The target is a bacterial methylmalonyl-CoA epimerase: MIKTIKHIGLAVEDLDAASDFFRKHFQVSVSEREYFGELAFAFIPVEQMSLELLQSTSDDGQIAKFIQKKGQGVHHIAFEVDDIQAELDRLKAEGLKLINEKPYLNAHEDLVAFIHPKSTYGVLIELIQTRTGG

The starting design is a minibinder of 71 residues: SLSDEEFRALRAALPDLLDYEFVEGFSEEGAEAGSDEEARAAAEARFEEQMSRNDQFNDLVMEEYRRRRQQ

The binder meets the target with three helices. The first lies against target F36 and the stretch from Y104 to E109, the second reaches F66, K70 and P117, and the third runs along K97 to L105. All structures and outcomes here are computed, so each verdict rests on a prediction of the interface and nothing has been measured. Each variant is compared with the baseline, the best design up to that point, and substitutions always refer to the binder.

With Y20V and N58M, is predicted binding tightened or loosened? Binder Y20 rests on target F66 and hydrogen-bonds to K70, while binder N58 lies against target Y104 and hydrogen-bonds to the P103 backbone.

Greatly loosened, by the look of the prediction, and the baseline stays. The variant cannot be placed reliably on the target. Neither new side chain can form the old hydrogen bonds, a plausible cause, though either substitution could be responsible.

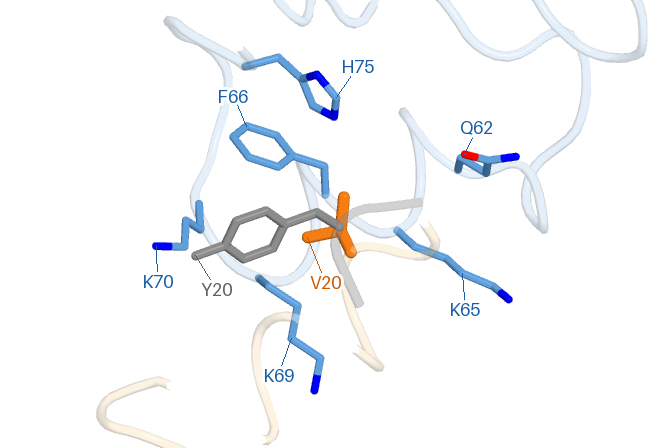
Y20V near target F66, K69 and K70, with the old side chain gray, the new one orange and target residues blue. Dashes in these pictures mark polar contacts in a single prediction; some don't hold up in repeat predictions, and the text doesn't count them.

I'm curious: does M51V, at a residue resting on target I99, leave the target bound more firmly in the model?

No, about as firmly as modelled before, so M51 stays. The shorter valine only grazes I99, suggesting that close packing here contributes little.

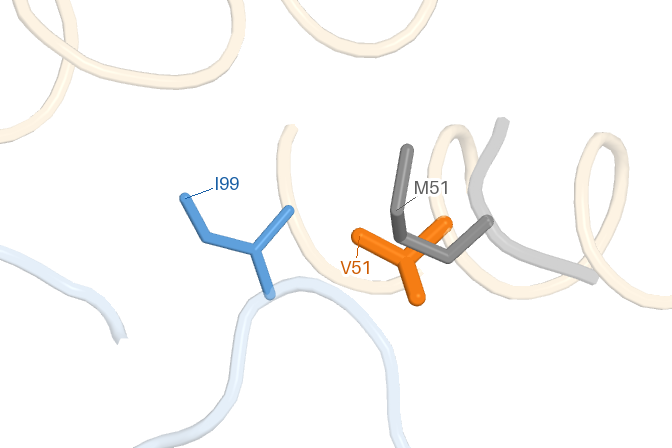
M51V beside target I99.

Rank R11L with L17S against the baseline: which is predicted to bind more strongly? Binder R11 touches target F36 and L105, hydrogen-bonds to the backbone of N106 and A107, and forms a salt bridge with E109. Binder L17 touches target Y104.

The baseline is predicted to be stronger and is kept. No dependable pose emerges for the variant. Leucine lacks arginine's charge and hydrogen-bond donors, and serine offers little nonpolar surface, so either loss may matter.

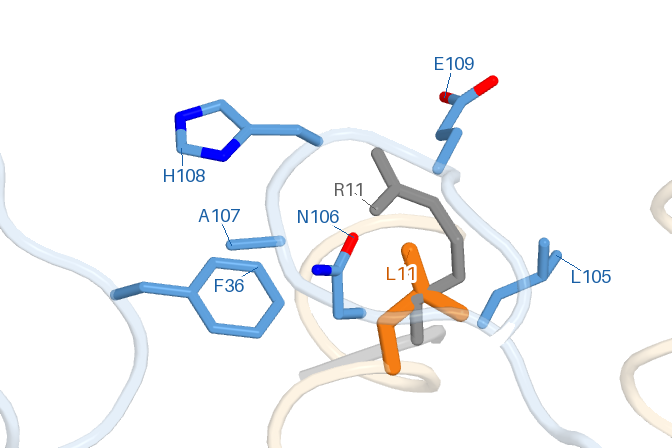
R11L with target F36 and L105 through E109.

Does G30M, at a second-helix glycine with no steady target contact, retain less predicted affinity than the baseline?

No, it is predicted to hold far more, and it becomes the baseline. The methionine only brushes target K118, but binder F26 now settles against target K97 and H116, and binder D16 hydrogen-bonds to target Q62. The benefit may be indirect, since replacing a flexible glycine tends to steady a helix.

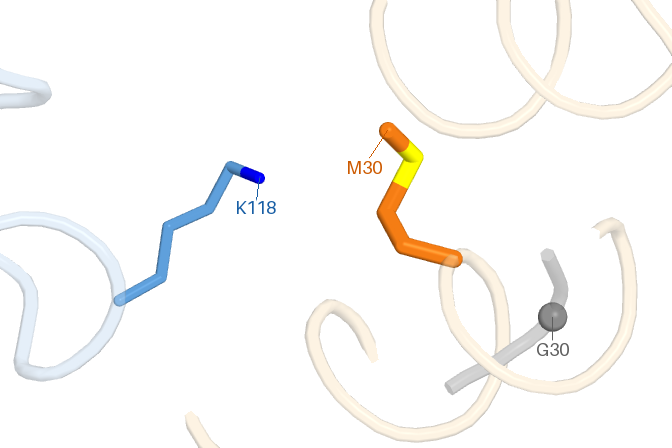
G30M near target K118, with the old binder laid onto the new pose.

Do L17K and Y65V together tighten or loosen modelled binding? In this baseline, binder L17 sits among target I99, N100 and Y104, and binder Y65 lies on target L105 and E109.

They loosen it sharply in the model, and both are dropped. The lysine just skims target Q62, Y104 and F114, the valine keeps only L105, and binder R11 loses its salt bridge to target E109. A charge in largely nonpolar surroundings may be costly, but its effect cannot be separated from the loss of the tyrosine.

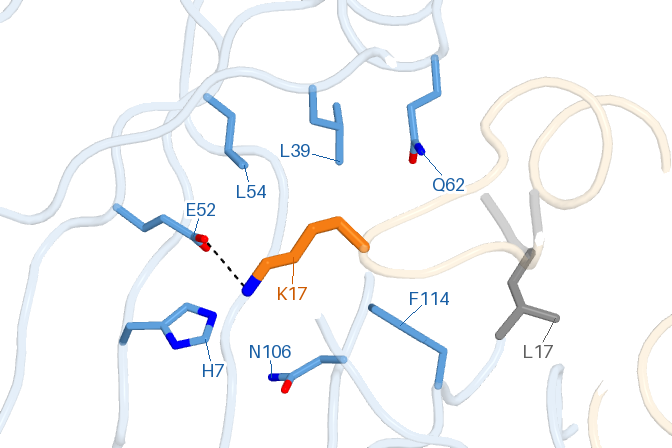
L17K near target L39, Q62 and F114, with the old binder laid onto the new pose.

I'd appreciate your insight on F22M, where the phenylalanine hardly reaches target I99: is the target expected to be held more firmly?

No, the prediction is for a weaker hold, so F22 stays. Methionine makes similarly faint contact with I99, and elsewhere binder D16 parts from target Q62. The contacts at position 22 do not explain the decline.

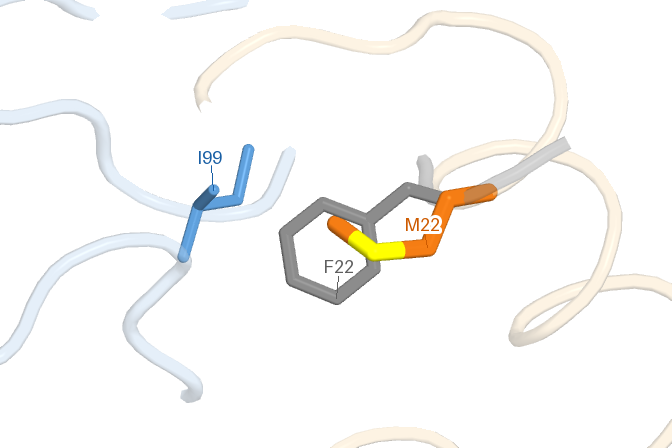
F22M beside target I99.

Which ranks as the stronger predicted binder, F47E or the baseline? Binder F47, on the third helix, nestles against target K97, I99 and H116.

The baseline, by a wide computed margin, and it is retained. The variant finds no convincing position on the target. Although K97 offers a positive charge nearby, glutamate probably cannot replace a broad nonpolar ring over I99 and H116.

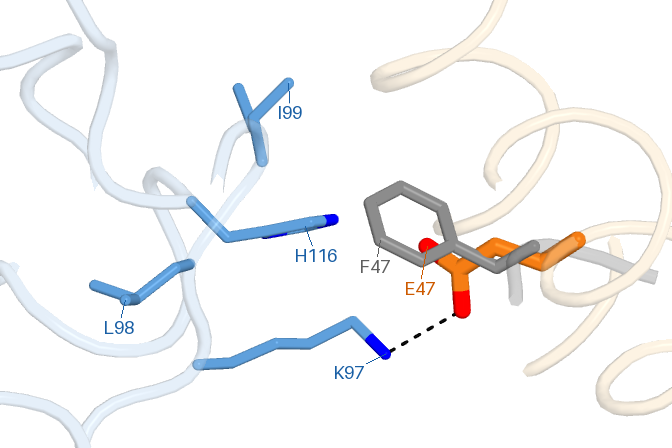
F47E with target K97, L98, I99 and H116.

Does N58H retain less computed affinity than the baseline? This time the asparagine, which bonds to the target's P103 backbone and touches Y104, is changed alone.

Yes, far less in the prediction, and it is set aside. Histidine still touches Y104 but loses the hydrogen bond. Binder L14 also leaves target Y104, and binder E28 loses a salt bridge to target K69. The likely reason is that the larger ring cannot position a donor where the small amide does.

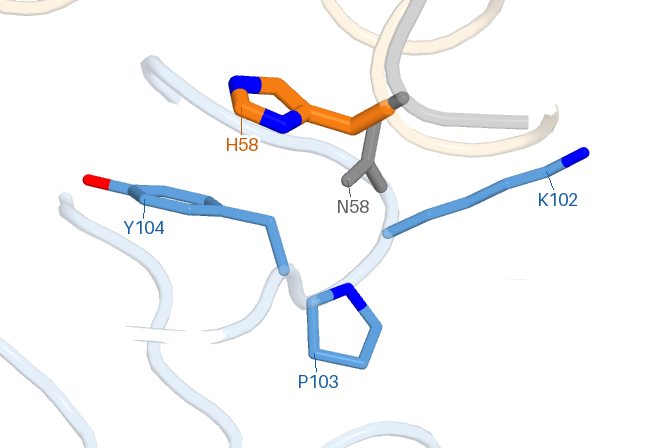
N58H with target K102, P103 and Y104.

With L17M and N58E, does the predicted grip tighten or loosen? Binder L17 contacts target I99, N100 and Y104, and binder N58 engages target P103 and Y104.

It is predicted to loosen greatly, so neither is kept. The pose is too uncertain to read contacts from. Charged glutamate cannot donate a hydrogen bond to a backbone carbonyl, which fits the earlier results at position 58, though L17M may contribute.

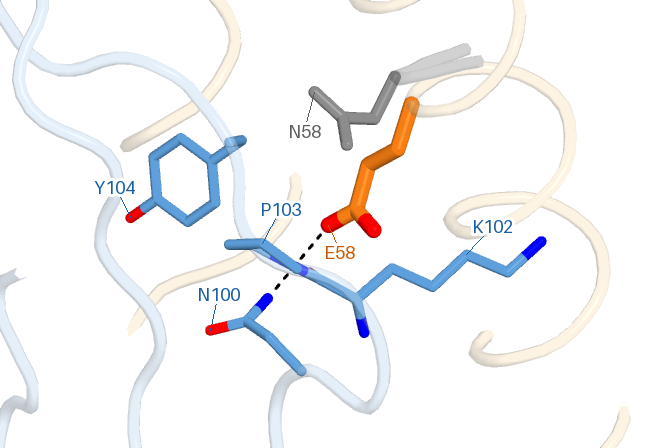
N58E with target N100, K102, P103 and Y104.

I wonder about F22I, again replacing the ring at the fringe of target I99: does it give a firmer modelled hold?

No, the modelled hold is about the same, and F22 remains. Isoleucine makes no lasting target contact, while binder L18 shifts from target Q62 to I99. The hydrogen bond from binder D16 to target Q62 disappears here too, so its loss alone is unlikely to explain the F22M result.

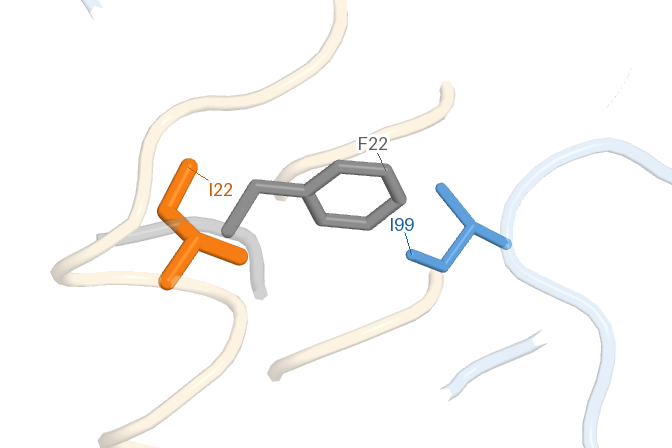
F22I beside target I99.

Rank A12G, at an alanine lying on target F36, against the baseline: which is expected to bind more strongly?

Neither; their predictions look equivalent, and A12 stays. Glycine has only glancing contact with target F36 and G37, so the alanine's methyl group seems to add little.

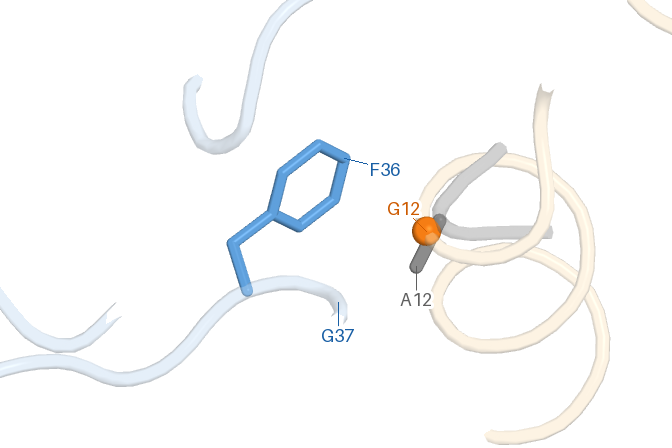
A12G with target F36 and G37.

Does M62I, where the methionine leans on target L105, retain less predicted affinity than the baseline?

Yes, it is predicted to retain much less, and M62 is kept. Isoleucine still touches L105, so the contacts leave the drop unexplained. Possibly a side chain branched close to the backbone suits this helix and its packing less well than flexible methionine.

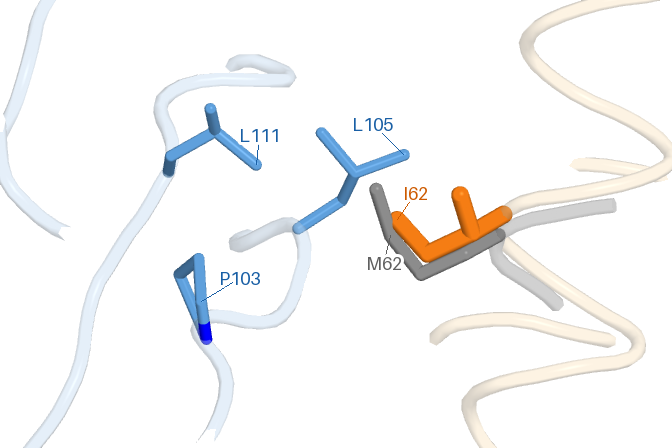
M62I with target P103, L105 and L111.

With E24Y and M51R, is computed binding tightened or loosened? Binder E24 forms a salt bridge with target K70, and binder M51 now touches target I99 and E101.

Tightened, going by the prediction, and both enter the baseline. The tyrosine spreads over target F66, K70 and P117, while the arginine keeps methionine's contacts and adds a salt bridge to E101. On the first helix, binder P15 gains contact with target F36 as binder R8 loses it. Broader packing and charge pairing could each help, but neither substitution is tested alone.

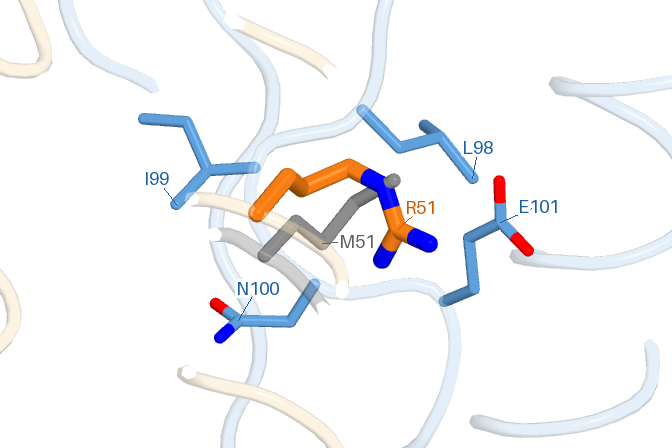
M51R with target L98 through E101.

I'm curious whether P15I is predicted to leave the target bound more firmly. What happens on replacing this first-helix proline, which touches target F36 and L39 and hydrogen-bonds through its backbone to Q62?

The predicted hold is firmer, and this variant becomes the baseline. Isoleucine spans target F36 and Y104. Binder R8 recovers its contacts with target Y35 and F36 and bonds to the A107 backbone, although binder D19 loses its salt bridge to target K65. A larger nonpolar group probably suits these aromatic neighbours, and removing proline may also relax the helix.

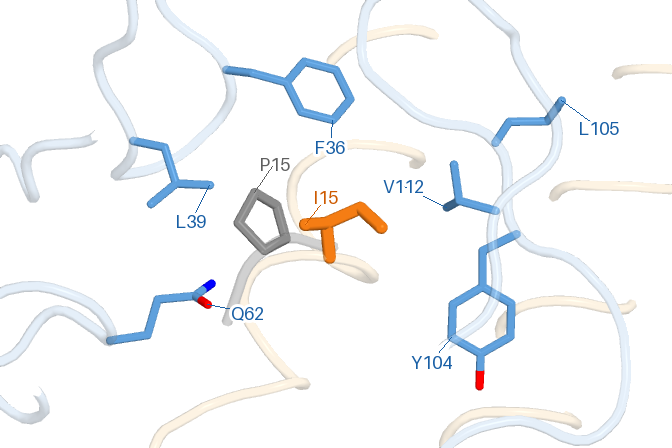
P15I with target F36, L39, Q62 and Y104.

Between N58D and the baseline, which binds more strongly in the model? The asparagine still bonds to the target's P103 backbone and rests on Y104.

The baseline is modelled as far stronger and stays. Aspartate keeps the Y104 contact but not the hydrogen bond, and binder R8 and R11 lose their links to target A107 and E109, respectively. Because aspartate has nearly asparagine's shape, the missing donor and added negative charge are the likely causes.

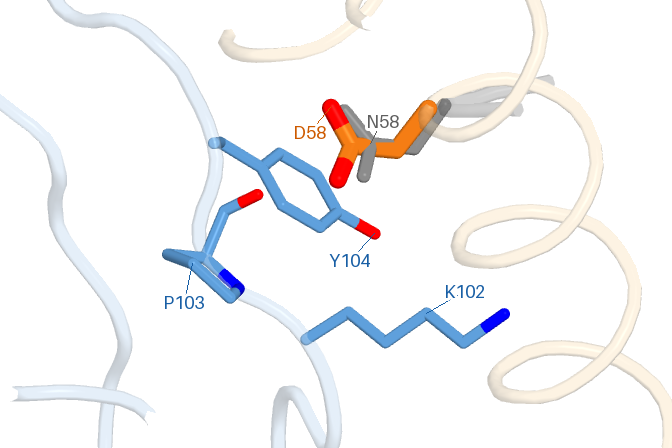
N58D with target K102, P103 and Y104.

Does D16L retain less expected affinity than the baseline? Binder D16 now lies against target G37 and E38, hydrogen-bonding to the E38 backbone while sitting near its negative side chain.

Yes, the computed affinity is far lower, and D16 is kept. Leucine touches E38 without the hydrogen bond, binder I15 leaves target Y104, and binder R8 and R11 both release the target's A107 backbone. The polar contact may position the first helix, apparently outweighing any repulsion between the acids.

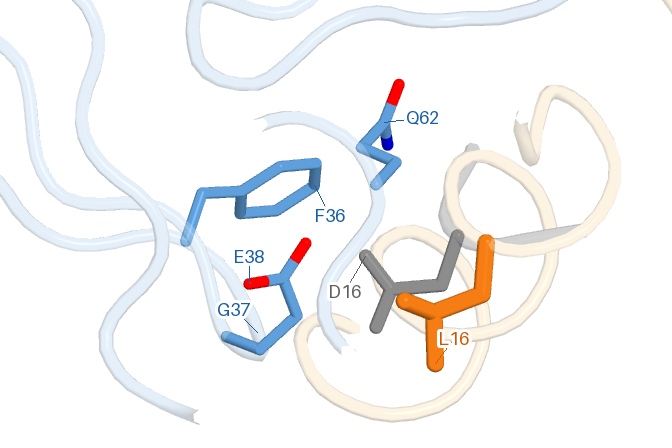
D16L with target F36, G37, E38 and Q62.

The best design overall carries P15I, E24Y, G30M and M51R. Its modelled interface is confident, and it is predicted to bind far better than the start.

Its sequence is: SLSDEEFRALRAALIDLLDYEFVYGFSEEMAEAGSDEEARAAAEARFEEQRSRNDQFNDLVMEEYRRRRQQ

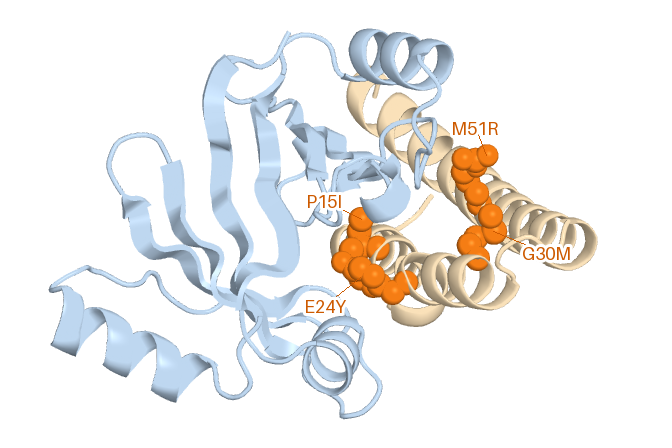
The final complex, with the target pale blue, the binder pale orange and side chains that differ from the start as orange spheres.

What, then, does this target want from a binder?

The predictions favor nonpolar packing held in place by hydrogen bonds to the target's backbone. Single substitutions point to asparagine at binder position 58 for target P103, aspartate at 16 for the target's E38 loop, phenylalanine at 47 for the patch around target K97 and H116, and methionine at 62 for target L105. They also favor isoleucine over proline at 15, against target F36 and Y104, and methionine over glycine at 30, perhaps for helix stability.

Paired substitutions give less certain support to binder R11 and R51, which meet target E109 and E101, and to the packing of binder L17, Y20, Y24 and Y65. There is some latitude for glycine at 12, isoleucine at 22 or valine at 51, though methionine at 22 fares worse.

The predictions argue against placing an acid at 47, using isoleucine at 62, or giving up the hydrogen bonds at 16 and 58, even when the replacement still touches the target.